Student: A phenylalanine sits among lysines and arginines on the target, the HTH La-type RNA-binding domain of human La-related protein 6. How does this 91-residue minibinder meet it?

Target sequence: KPPDEELIKKLVDQIEFYFSDENLEKDAFLLKHVRRNKLGYVSVKLLTSFKKVKHLTRDWRTTAHALKYSVVLELNEDHRKVRRTTPVPLFP

Starting binder: HLSNDELAARLRREFAAGLRQQRRETDAESLAGSGPMDPEQLADLNEVIGEFTDDFNAFMDEAAKLGPKARRAQLREVERYVREYKRNRRK

Here is the predicted structure of the unmutated complex.
Amino acid sequence: KPPDEELIKKLVDQIEFYFSDENLEKDAFLLKHVRRNKLGYVSVKLLTSFKKVKHLTRDWRTTAHALKYSVVLELNEDHRKVRRTTPVPLFP
Amino acid sequence: HLSNDELAARLRREFAAGLRQQRRETDAESLAGSGPMDPEQLADLNEVIGEFTDDFNAFMDEAAKLGPKARRAQLREVERYVREYKRNRRK
């Protein structure tokens, strides 16, 4: 059963904020995970464990479904990982 | 002023405390009406926690191989990582 449009928007908005330049510059935890591999992919399960995301859904598959609607993030082929479509800047 | 060994010990305690808090938050959410996690949700949570633990241990192991100055710098990076891990659970 697909999630409703309001839940989709809330999930996309929150996760796009996490990946913003402004947030990544200050978030050593998430930035470490973005840089863990050369392709920049971060586990959708990891993102679903964040407090504001887990209050919206406990199910990573719901998170992945919502992320299909993002224009600034892209899922990998099995939808288990997500990354920015733009490069992450080098921060000081 | 903490020595490198004292800083490392503190970071291990702070990370362990962060993991315990994450589990307490999950338990509290179950009591507040979300209900118990089903086995798949619990497995997903345990997988994520295992990944965090493996990353932290690898970061600490790498630091232990460095000379004193470089080890200090890496332990400060781990400190930032642990601080933001704990903060992300509250965001």

Tutor: Every structure and outcome here is predicted, and none comes from measurement. That residue is target Phe29, and binder Phe52, Tyr81 and Tyr85 gather around it from helices 2 and 3. Acidic side chains along binder helix 2 pair with target Arg36, Lys45 and Arg61.

Student: Is the Glu29Trp/Asp44Gln variant an improvement or a regression from the start?

Tutor: A large predicted regression. Originally, binder Glu29 in helix 1 forms a salt bridge with target Lys54, while Asp44 in helix 2 pairs with target Lys45 and hydrogen-bonds to Trp60. The variant cannot be placed reliably on the target. Removing two acids from a basic interface is a plausible cause, but their effects cannot be separated.

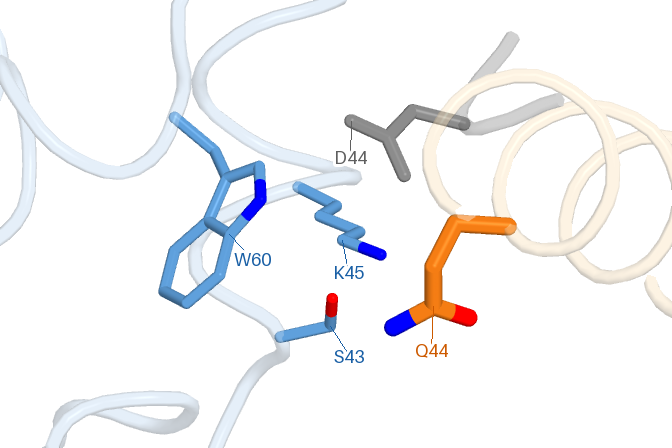
Asp44Gln beside target Ser43, Lys45 and Trp60, with the old side chain gray, the new one orange and target residues blue. Only one of the repeated predictions is pictured each time, with dashes for its possible hydrogen bonds; some don't hold up in repeat predictions, and the text doesn't count them.

Student: Does Arg89Val strengthen binding?

Tutor: Yes, predicted binding is much stronger, and this becomes the current lead. In helix 3, the arginine only grazes target Lys51; valine lightly touches Ser49, Phe50 and Lys51. Elsewhere, binder Thr26 and Glu29 gain bonds to target Lys54 and Lys51, while binder Lys91 loses its bonds to target Asp27 and Lys52. Taking a positive charge away from a lysine may relieve repulsion.

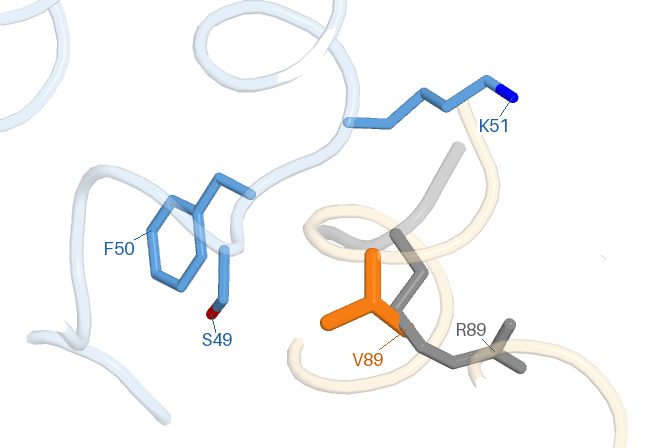
Arg89Val with target Ser49, Phe50 and Lys51.

Student: Does binding survive Ser30Trp intact?

Tutor: Yes, it is predicted to stay about the same, so the mutation is not kept. The helix 1 serine hardly reaches target Arg58, whereas tryptophan rests against it. Binder Thr26 and Glu29 lose their newly gained bonds, which may offset the added contact.

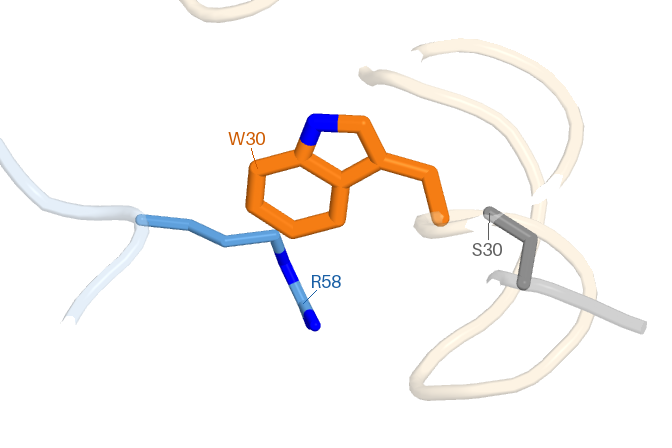
Ser30Trp with target Arg58.

Student: Is Ser34Gln/Gly35Trp a step forward or back from the current lead?

Tutor: A long step back in predicted binding. Binder Ser34 in helix 1 brushes target Arg58, but glutamine finds no lasting partner. In the adjoining loop, Gly35 makes a backbone hydrogen bond to that arginine, which tryptophan trades for packing. The loop may need glycine's flexibility, though either mutation could be responsible.

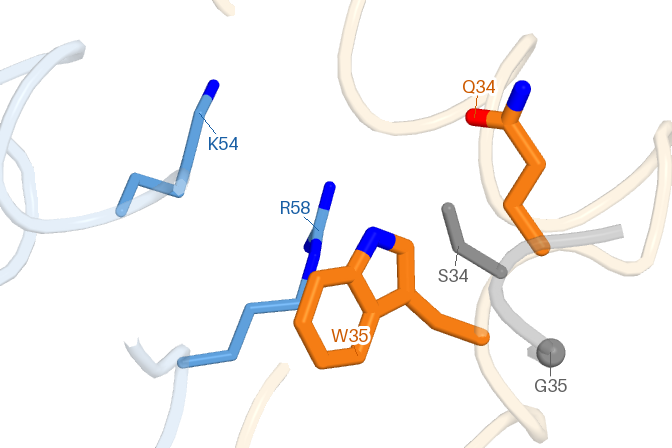
Ser34Gln/Gly35Trp with target Lys54 and Arg58.

Student: Does Met37Trp make binding tighter?

Tutor: No, modelled binding gets weaker. This loop methionine makes only glancing contact with target Arg58, while tryptophan lies against both Lys54 and Arg58. Binder Glu29 loses its salt bridge to target Lys51, but that also happens in variants that hold level, so the contacts do not explain the decline.

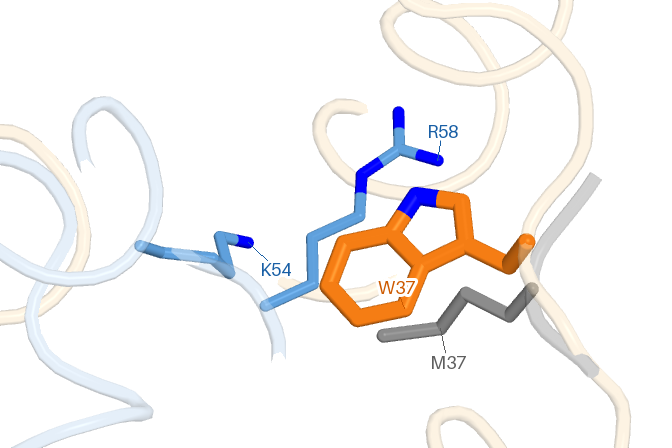
Met37Trp with target Lys54 and Arg58.

Student: Does binding hold up under Tyr81Trp?

Tutor: Yes, it is computed to be about unchanged, and the current lead stays. Binder Tyr81 in helix 3 sits against target Phe29 and Lys32 and hydrogen-bonds to His33. Tryptophan keeps the packing without that bond, suggesting that a broad aromatic face matters more than the hydroxyl.

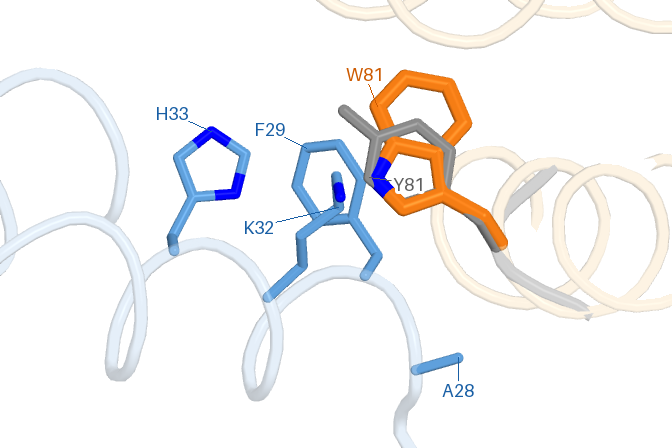
Tyr81Trp with target Ala28, Phe29, Lys32 and His33.

Student: Is Ser34Asp/Lys91Glu an improvement or a regression?

Tutor: Neither; it is predicted to perform on par. Binder Asp34 makes a backbone hydrogen bond to target Arg58, which serine only skims. At the binder's tail, residue 91 stays at the fringe of target Lys51 and Lys52 with either charge. Adding acids near a basic surface is apparently not enough, and neither is retained.

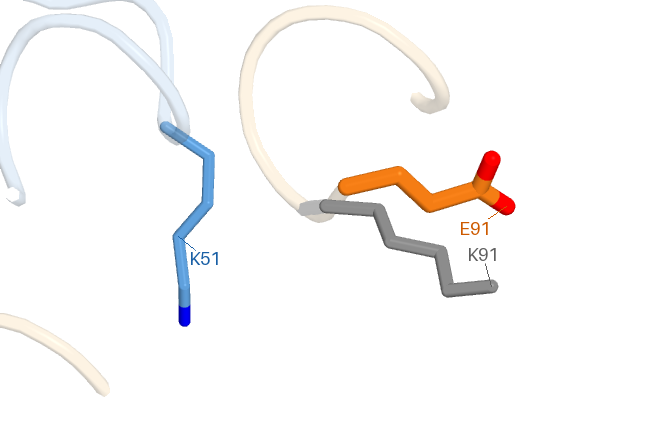
Lys91Glu with target Lys51.

Student: Does Tyr81Ile strengthen binding?

Tutor: No, binding is expected to weaken. Isoleucine still meets target Phe29 and Lys32 and adds Ala28, but the hydrogen bond to His33 goes, and binder Phe52 loses contact with target Leu46. Since tryptophan gives up the same bond without penalty, the missing aromatic ring is the likelier cause.

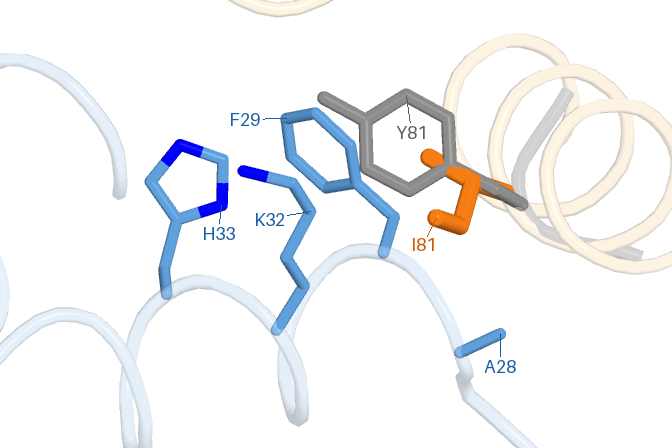
Tyr81Ile with target Ala28, Phe29, Lys32 and His33.

Student: Does binding come through Glu84Asp intact?

Tutor: Yes, intact in the prediction, with no gain to carry forward. Binder Glu84 in helix 3 lies against target Lys26 and Asp27. The shorter aspartate contacts Asp27 and Phe29 and hydrogen-bonds to the backbone of target Ala28. Both acids sit near the negative Asp27, so any repulsion probably persists.

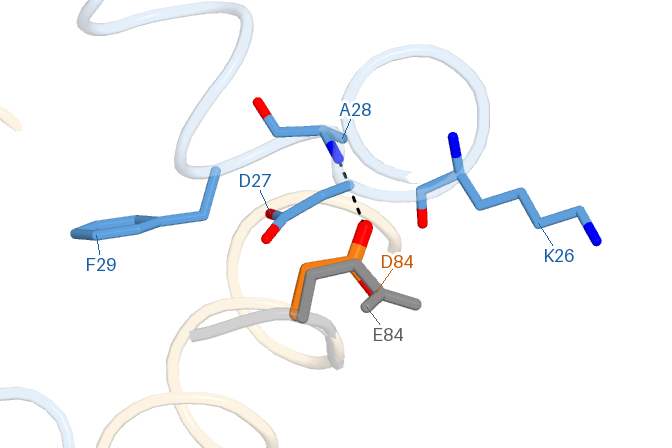
Glu84Asp with target Lys26, Asp27, Ala28 and Phe29.

Student: Is Glu40Leu/Val48Asp better or worse than the current lead?

Tutor: Far worse in predicted binding. In helix 2 of the current lead, Glu40 forms a salt bridge with target Arg61, and Val48 nestles against target Lys45 and Leu46. With both changed, no trustworthy bound arrangement emerges. Losing the ion pair could hurt, as could forcing a charge into a nonpolar contact.

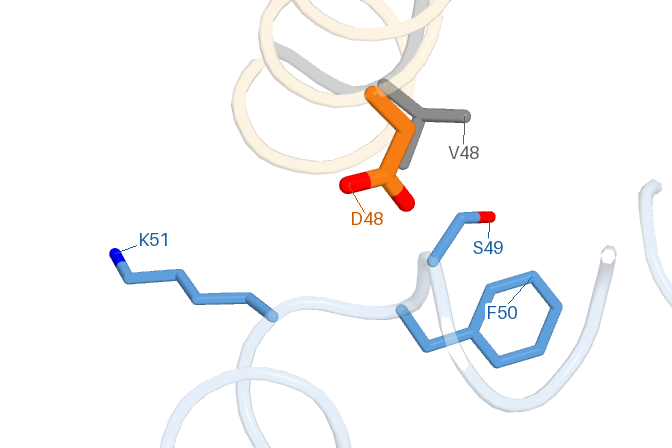
Val48Asp with target Ser49, Phe50 and Lys51, the old binder overlaid on the new pose.

Student: Does Val48Trp alone strengthen binding?

Tutor: No, computed binding is far weaker. Where valine fits against target Lys45 and Leu46, tryptophan leaves the binder's placement uncertain. Both are hydrophobic, so the likely problem is size: a bulky ring here may hold helix 2 away from the target.

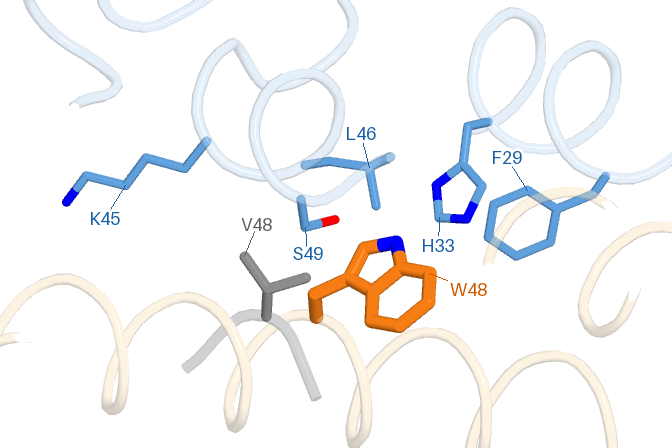
Val48Trp with target Phe29, His33, Lys45, Leu46 and Ser49.

Student: Does binding survive Asp55Val intact?

Tutor: Yes, and it is predicted to improve, so Asp55Val joins Arg89Val in the current lead. The helix 2 aspartate touches target His33 and forms a salt bridge with Arg36. Valine gives up the bridge and packs against both, while binder Tyr81 also settles against His33. A histidine ring and an arginine's carbon chain offer surfaces that may suit an uncharged neighbor, which is easier to strip of water.

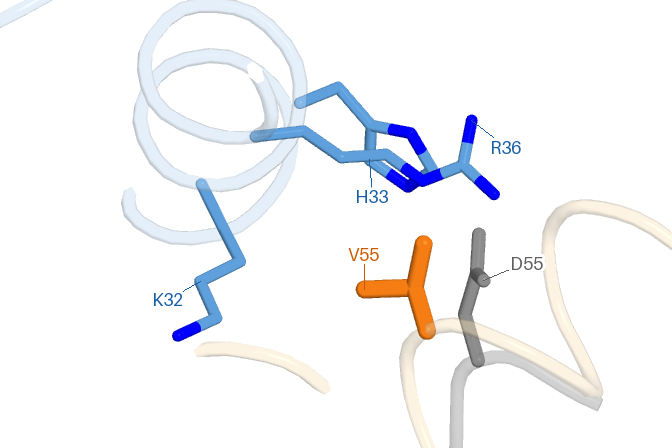
Asp55Val with target Lys32, His33 and Arg36.

Student: Is Phe59Tyr an improvement or a regression?

Tutor: Neither; modelled binding is level, and the mutation is left out. Either ring at this helix 2 position leans on target Lys32, and the hydroxyl adds no bond. Binder Glu51 swaps a salt bridge with target Arg36 for a hydrogen bond to His33.

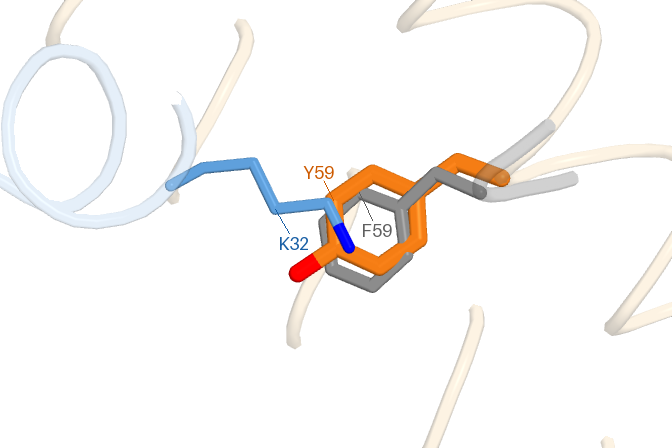
Phe59Tyr with target Lys32.

Student: Does Phe59Met/Glu84Asp strengthen binding?

Tutor: Yes, predicted binding strengthens, and both mutations enter the current lead. Methionine takes over phenylalanine's contact with target Lys32. Binder Asp84 again hydrogen-bonds to the backbone of target Ala28, and binder Arg87 to that of target Lys26. Glu84Asp alone makes those bonds on an earlier lead without benefit, so the gain may come from the flexible methionine or from the combination; no variant isolates Phe59Met.

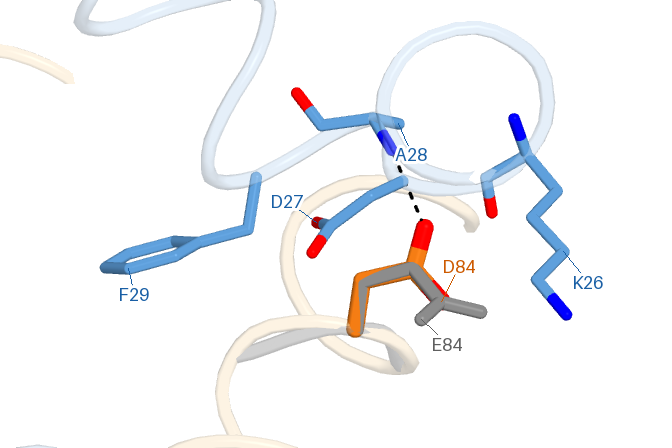
Glu84Asp with target Lys26, Asp27, Ala28 and Phe29.

Student: Does binding withstand Lys91Val?

Tutor: Yes, it is expected to stay much the same, and the current lead is unchanged. Lysine and valine alike scarcely reach target Lys51, consistent with a binder tail that contributes little.

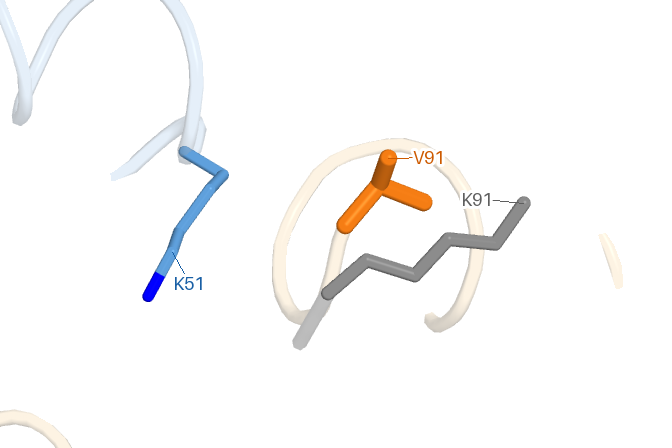
Lys91Val with target Lys51.

Student: Is Val55Thr a gain or a loss for binding?

Tutor: Neither, by prediction, so valine stays. The similarly shaped threonine keeps the packing against target His33 and Arg36 and adds a hydrogen bond to Arg36. Binder Glu51 and Phe52 lose contact with target His33, perhaps cancelling any benefit.

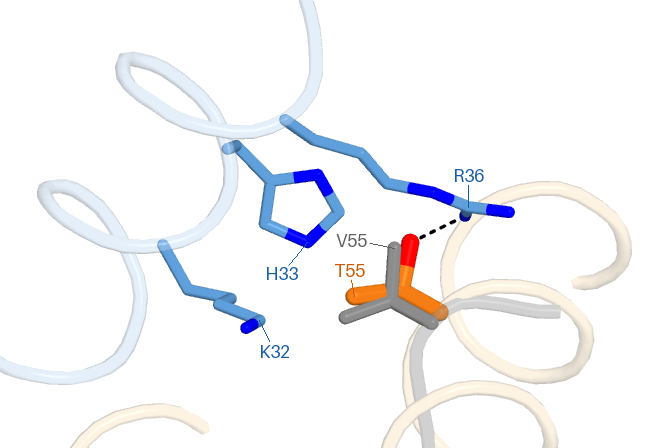
Val55Thr with target Lys32, His33 and Arg36.

Student: Which design ranks best overall?

Tutor: The one carrying Asp55Val/Phe59Met/Glu84Asp/Arg89Val. It is predicted to bind far better than the start, with a confidently modelled interface.

Its sequence: HLSNDELAARLRREFAAGLRQQRRETDAESLAGSGPMDPEQLADLNEVIGEFTDVFNAMMDEAAKLGPKARRAQLREVERYVRDYKRNVRK

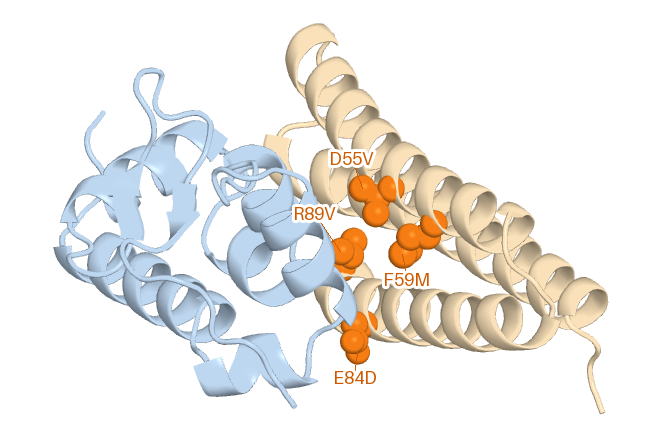
The whole final complex, with the target pale blue, the binder pale orange and the side chains that differ from the start as orange spheres.

Student: What does this target want from a binder?

Tutor: The predictions favor an aromatic core, with binder Phe52, Tyr81 and Tyr85 around target Phe29. Of these only position 81 is varied, and it accepts tyrosine or tryptophan more readily than isoleucine. Compact side chains suit the surrounding binder positions: valine at 48 against target Lys45 and Leu46, valine or threonine at 55 against His33 and Arg36, and valine at 89, which ends up against Phe29 and Phe50. Binder Met59 and Asp84 are favored as a pair.

Around that core, binder Glu29, Glu40 and Glu51 pair with target Lys54, Arg61 and Arg36 respectively, and binder Asp44 and Glu47 share target Lys45, though no acid among these is changed on its own. The predictions argue against bulk at 48, arginine at 89, aspartate at 55 and tryptophan at 37, and against the paired mutations that remove bridging acids or replace Gly35. They favor a close fit over simply adding larger side chains.